User: The target is a nuclear transport factor 2 family protein from Nocardiaceae. Its site mixes aromatic rings with hydroxyls and charged groups, so a binder must cover greasy surface without stranding polar atoms away from water.

Target: MEDRLAILELEGLYARFFDDHDGAAWAALFTSDGVYRSRERRSDLSTGTSVRGRESLHAFCNDAPYTGIHLMHLPQISIDGDRARSRVHMEWFGSFDTPGSSSKRLVGYYDVEYTRVGSTPVWQISDRVTTTFMAESRIVHGYVSGNGLDAADTRRM

Starting minibinder: GLEFLKELRKKEKENPPKKLSDFFKMLFEEMEKSDPDDFEFQFSFLQNFMSNFSHDSGLNKGGKFDEKSLEKLDKFFDKEEKKYEEFEKKQ

What is the evidence for judging edits?

Expert: Structures and outcomes alike come from computational predictions of the interface, not from measurements. Each mutant is built on, and compared with, the incumbent, the best design so far.

User: Binder Leu46, in helix 3, rests against target Tyr66. Is Leu46 to Arg beneficial, detrimental or neutral?

Expert: Strongly detrimental in the prediction, and the edit is dropped. No reliable binding arrangement emerges, probably because a charge is costly to bury against this ring.

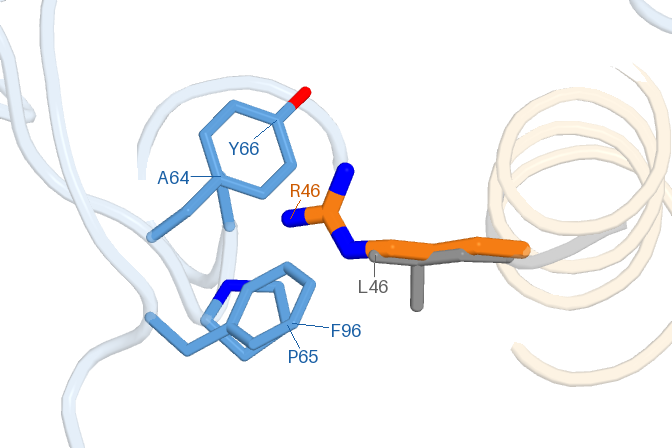
Leu46 to Arg is overlaid on the incumbent's pose, with the old side chain gray, the new orange, and target Pro65, Tyr66 and Phe96 blue. Only one of the repeated predictions is pictured each time, with dashes for its possible hydrogen bonds; a bond that most other predictions lack is treated as absent in the text.

User: Binder Phe43, in helix 3, touches target Tyr66, Phe96 and Leu106. Does Phe43 to Leu make the association less stable?

Expert: Yes, predicted stability falls, so Phe43 stays. Leucine reaches only Leu106 of the three, suggesting that it is too small to span the patch.

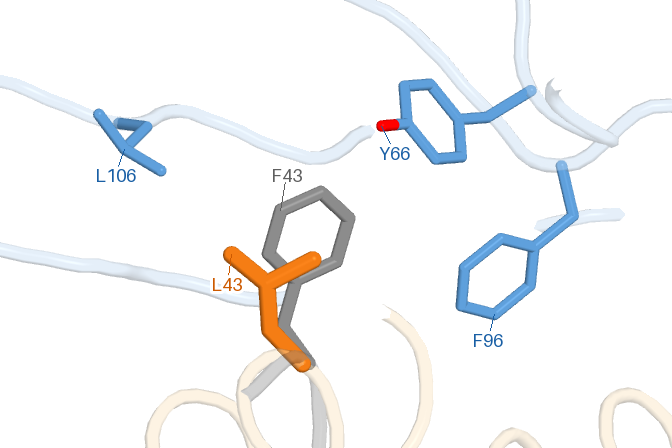
Phe43 to Leu appears with target Tyr66, Phe96 and Leu106.

User: In helix 3, binder Phe39 meets target Lys104 and Ala135 through Ser137, while binder Glu40 meets Ala135. Binder loop residue Leu59 has no steady partner. What consequence do Phe39 to Trp, Glu40 to Trp and Leu59 to Tyr have together?

Expert: Predicted binding weakens, and the incumbent stands. Both tryptophans reach more target residues and Tyr59 stays free, but binder Gln47 loses its hydrogen bond to target Tyr66. Bulk may disturb neighbouring contacts, though no single edit can be blamed.

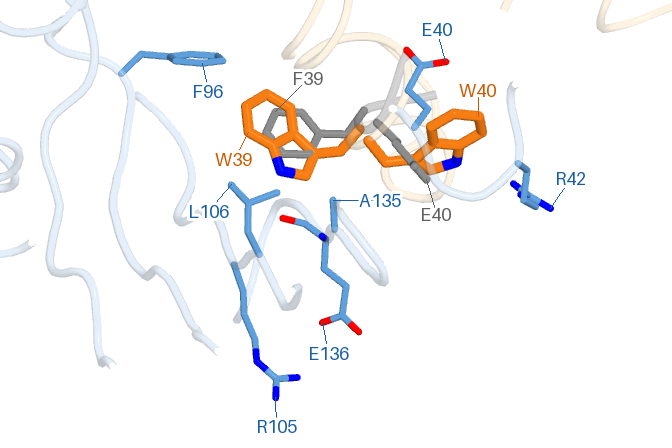
Phe39 to Trp and Glu40 to Trp appear with target Arg42, Phe96 and Ala135.

User: How does Phe39 to Asn, replacing that same ring, alter the interaction?

Expert: The modelled interaction is diminished, so Phe39 stays. Asparagine hydrogen-bonds to the backbone of target Ala135, but the binder shifts, and its Phe43 and Gln47 lose their contacts with target Tyr66. The ring may help seat the helix.

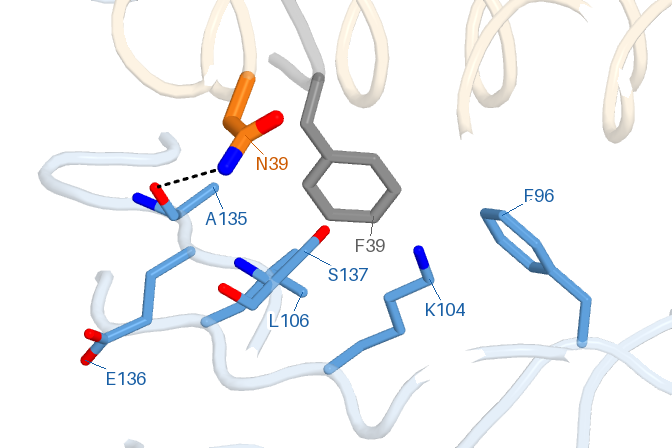
Phe39 to Asn appears with target Lys104, Ala135 and Glu136.

User: Binder Ser51, in helix 3, grazes target Thr49, Ser50 and Val51. Is Ser51 to Ala beneficial, detrimental or neutral?

Expert: Predicted to be beneficial, and this mutant becomes the incumbent. The contacts are unchanged and do not explain it; alanine's greater preference for helices might.

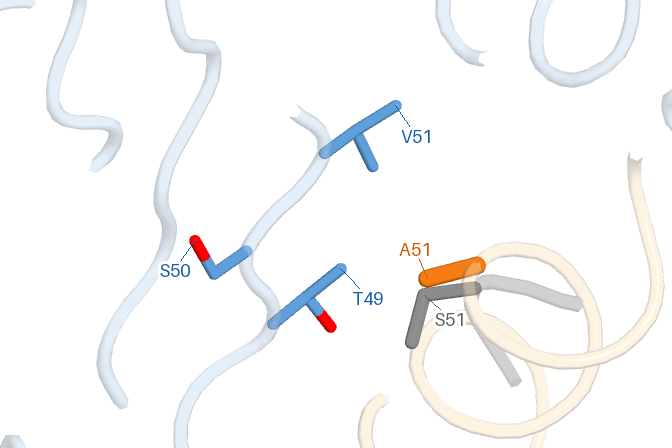
Ser51 to Ala appears with target Thr49, Ser50 and Val51.

User: Binder Phe41, in helix 3, has no lasting target contact. Does Phe41 to Asn destabilize the association?

Expert: No, computed stability is about the same, and the edit is not kept. Asparagine only brushes target Glu40, consistent with a peripheral position.

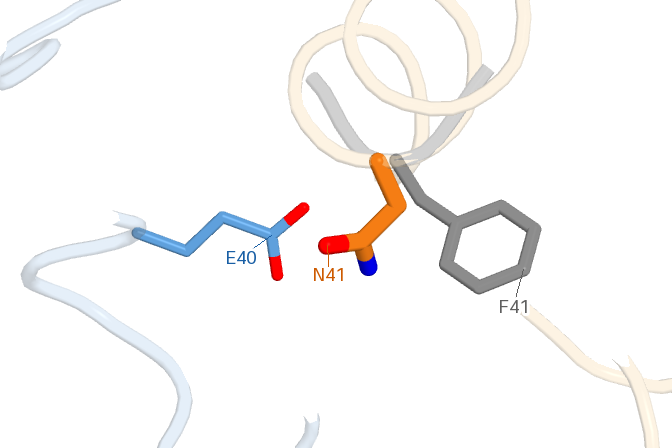
Phe41 to Asn appears with target Glu40.

User: Binder Phe28, in helix 2, lies against target Pro65, Phe96 and Thr98. What does Phe28 to Leu do to binding?

Expert: Predicted binding becomes stronger, and the edit is carried forward. Leucine keeps those partners, while binder Glu32 gains contact with target Phe96 and a hydrogen bond to Ser101. A smaller hydrophobe may let the helix settle closer.

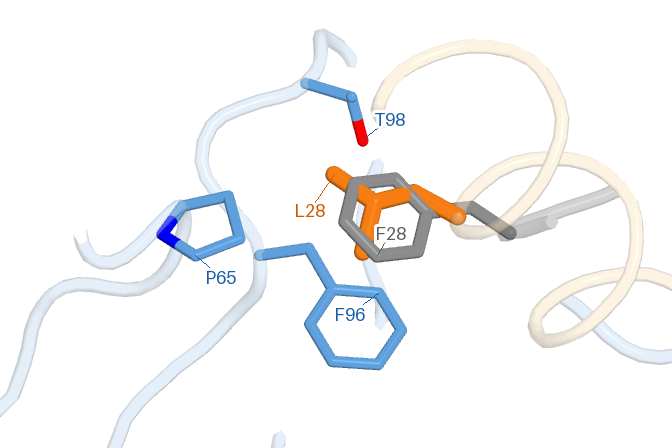
Phe28 to Leu appears with target Pro65, Phe96 and Thr98.

User: Binder Glu32, in helix 2, hydrogen-bonds to target Ser101 and Ser102 and forms a salt bridge with Lys104. Binder Glu40 touches target Ala135, and binder Asn48 hydrogen-bonds to target Thr49. How do Glu32 to Tyr, Glu40 to Leu and Asn48 to Val alter the interaction?

Expert: It is greatly diminished in the prediction, and the mutant is discarded. The binder cannot be placed reliably. Lost polar pairings are a plausible cause, but the edits cannot be separated.

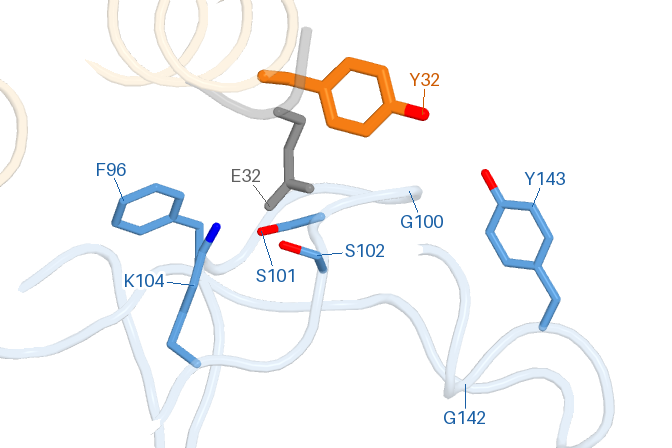
Glu32 to Tyr appears with target Ser101, Ser102 and Lys104.

User: Binder Glu32 and Phe39 both meet target Lys104, and binder Leu59 skims target Asp63. Which label fits Glu32 to Arg, Phe39 to Leu and Leu59 to Val together?

Expert: Strongly detrimental, by prediction, so none is kept. No dependable pose appears. Arginine could repel target Lys104, and leucine could cover less than the ring, but neither effect is isolated.

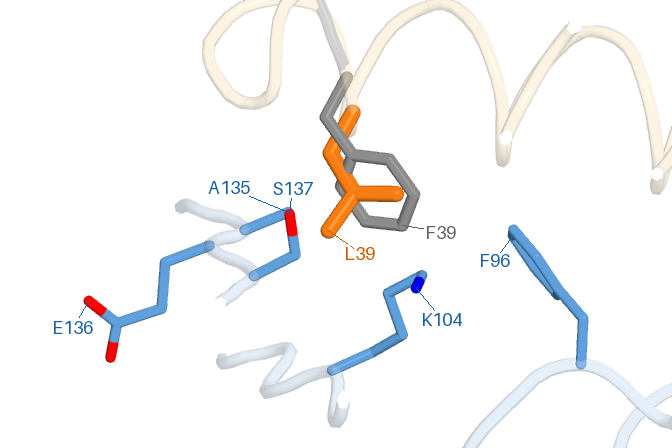
Phe39 to Leu appears with target Lys104, Ala135 and Ser137.

User: Does Phe43 to Ala, removing the binder ring that spans target Tyr66, Phe96 and Leu106, make the association less stable?

Expert: Yes, it is expected to be less stable, and Phe43 remains. Alanine makes no sustained contact, which, like leucine's result, suggests that reach matters here.

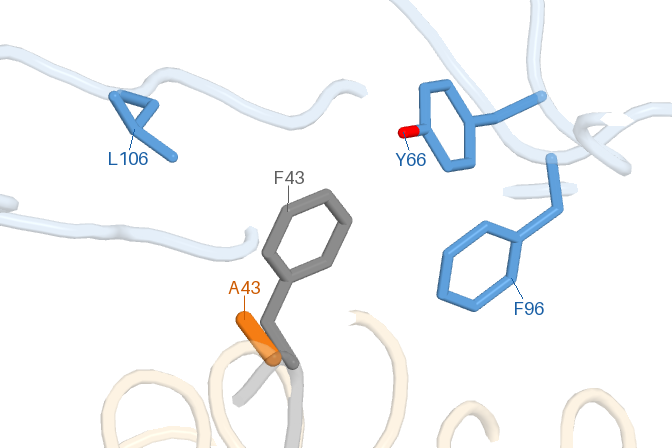
Phe43 to Ala appears with target Tyr66, Phe96 and Leu106.

User: Binder Phe24, in helix 2, sits on target Pro65. Binder Pro36, in helix 3, and Leu59 lightly touch target Ser137 and Asp63, respectively. What consequence do Phe24 to Tyr, Pro36 to Asp and Leu59 to His have?

Expert: Modelled binding becomes stronger, and all three enter the incumbent. Tyr24 keeps the Pro65 contact, His59 has no steady partner, and Asp36 hydrogen-bonds to the side chain and backbone of target Ser137. Those bonds may contribute, though the credit belongs to the set.

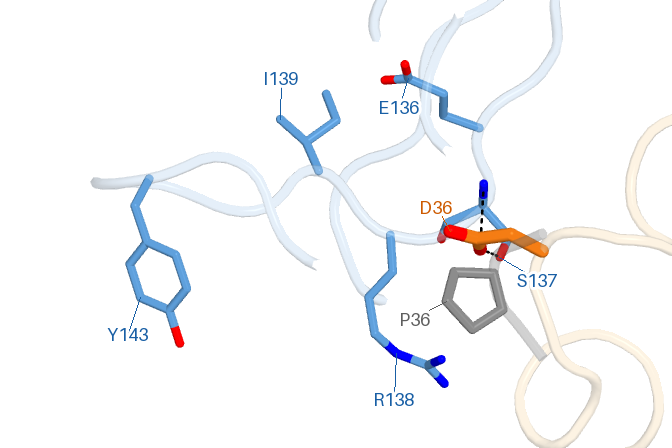
Pro36 to Asp appears with target Glu136, Ser137 and Arg138.

User: Binder Glu40 touches target Thr132 and Ala135, close to the like charge of the target's own Glu40. How does binder Glu40 to Lys alter the interaction?

Expert: The predicted interaction is sharply diminished, and the incumbent holds. No trustworthy pose results. Reversing the charge might have relieved repulsion, so the contacts do not explain this.

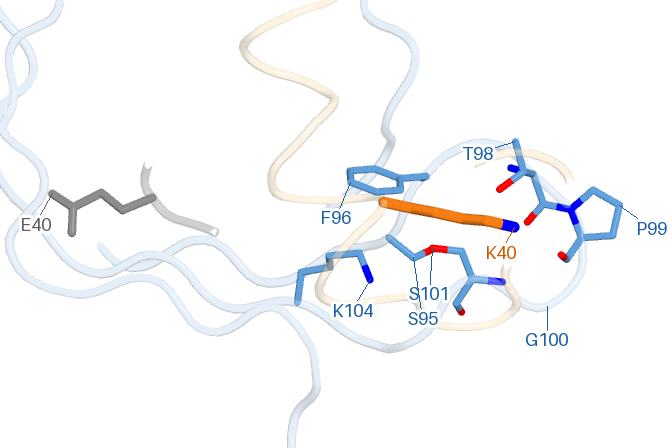
Glu40 to Lys is overlaid on the incumbent's pose, with target Phe96, Thr98 and Lys104 drawn.

User: Binder Glu32 still bonds with target Ser101, Ser102 and Lys104. Is Glu32 to Thr beneficial, detrimental or neutral?

Expert: Detrimental in the model, so Glu32 stays. Threonine merely grazes target Phe96 and the adjoining loop, apparently lacking the length and charge for those bonds.

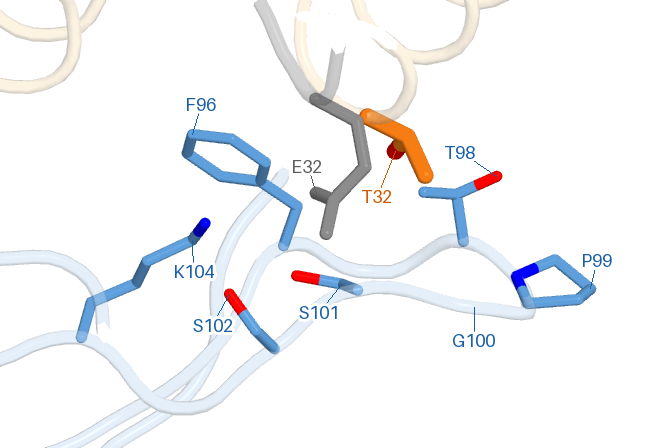
Glu32 to Thr appears with target Ser101, Ser102 and Lys104.

User: Binder Asn52, in helix 3, has no regular target partner. Does Asn52 to Ser destabilize the association?

Expert: No, predicted stability is about the same, and the incumbent remains. Serine scarcely reaches target Thr49, so this position probably contributes little.

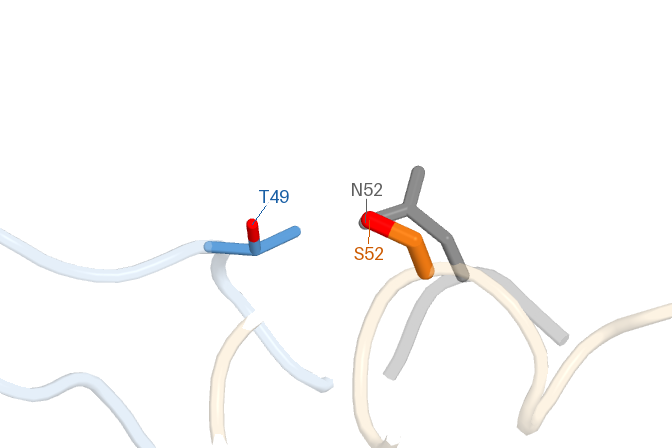
Asn52 to Ser appears with target Thr49.

User: Binder Glu40 lies on target Thr132 and Ala135, while binder Phe41 and Phe87, the latter in helix 4, lack steady contacts. What do Glu40 to Lys, Phe41 to Met and Phe87 to Leu do to binding?

Expert: Predicted binding is essentially unchanged, and none is adopted. Lys40 keeps both packing partners, and the other two stay unengaged. Lysine is therefore tolerated in this company, for reasons the contacts do not reveal.

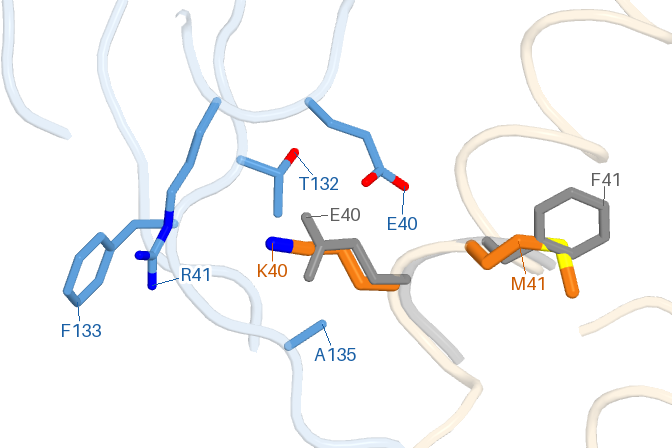
Glu40 to Lys and Phe41 to Met appear with target Glu40, Thr132 and Ala135.

User: How does Phe87 to Leu alone, at that unengaged binder position, alter the interaction?

Expert: It leaves the computed interaction much as it was, and is not kept. Leucine just skims target Glu40 and Leu45, probably too lightly to matter.

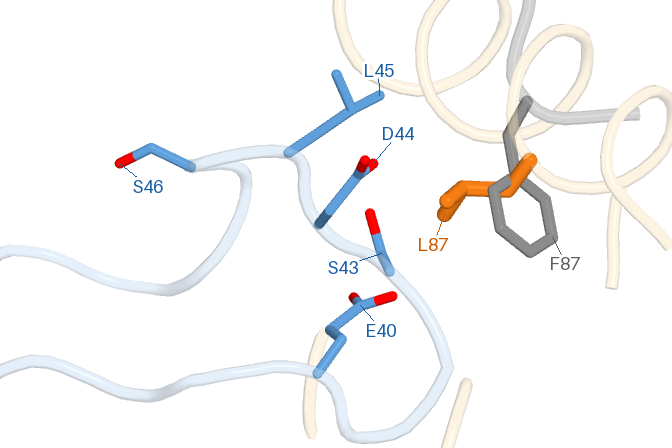
Phe87 to Leu appears with target Glu40 and Leu45.

User: Binder Asp36 bonds to target Ser137, binder Glu40 touches target Thr132 and Ala135, and binder Phe87 has no steady partner. Which label fits Asp36 to Leu, Glu40 to Ala and Phe87 to His?

Expert: Detrimental, as predicted against the incumbent, which stands. Leu36 rests on target Glu136 and Ser137 without hydrogen bonds, Ala40 meets target Glu40, and His87 brushes target Ser43. Losing the Ser137 bonds may matter, but that change is not isolated.

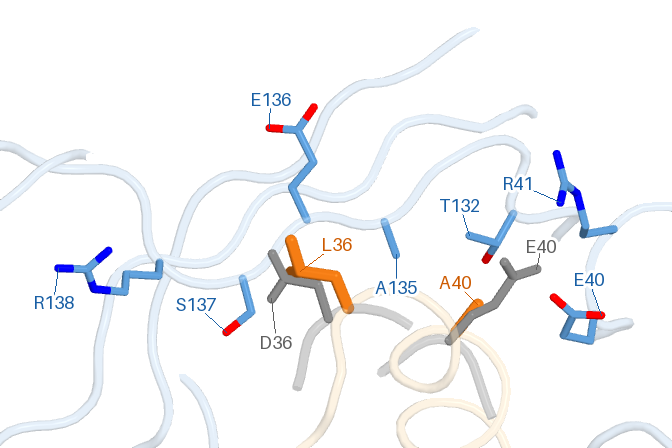
Asp36 to Leu and Glu40 to Ala appear with target Glu40, Glu136 and Ser137.

User: Which design is best overall?

Expert: The one carrying Phe24 to Tyr, Phe28 to Leu, Pro36 to Asp, Ser51 to Ala and Leu59 to His. It is predicted to be far better than the start, with a confidently modelled interface.

Final sequence: GLEFLKELRKKEKENPPKKLSDFYKMLLEEMEKSDDDDFEFQFSFLQNFMANFSHDSGHNKGGKFDEKSLEKLDKFFDKEEKKYEEFEKKQ

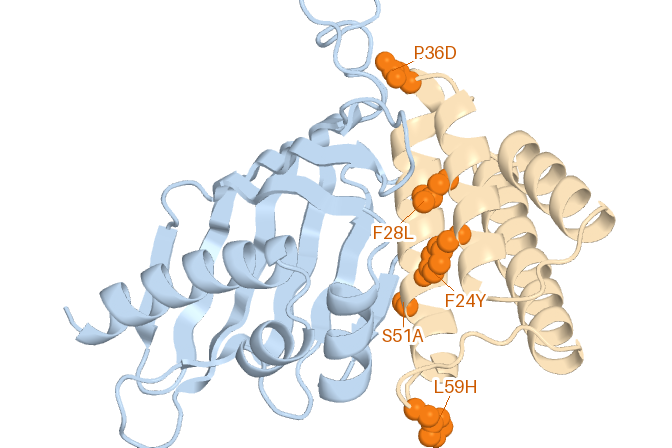
The final complex shows the target in pale blue, the binder in pale orange, and side chains that differ from the start as orange spheres.

User: What does this target want from a binder?

Expert: The predictions favor a hydrophobic centre over target Pro65, Tyr66, Phe96 and Leu106, with leucine at binder positions 28 and 46 and phenylalanine at 43, flanked by binder Phe39. Binder Met31 and Met50 also pack there, though neither is varied.

Around it, they favor matched polar groups: binder Glu32 for target Ser101, Ser102 and Lys104, and possibly binder Asp36 for target Ser137. Binder Gln47 and Asn48 add hydrogen bonds whose separate worth is untested, and alanine suits position 51.

They disfavor arginine at binder position 46, smaller side chains at 43, asparagine at 39 and losing the long acid at 32. Positions 41, 52 and 87 tolerate the single edits tried without gain, while lysine at 40 depends on the edits that accompany it.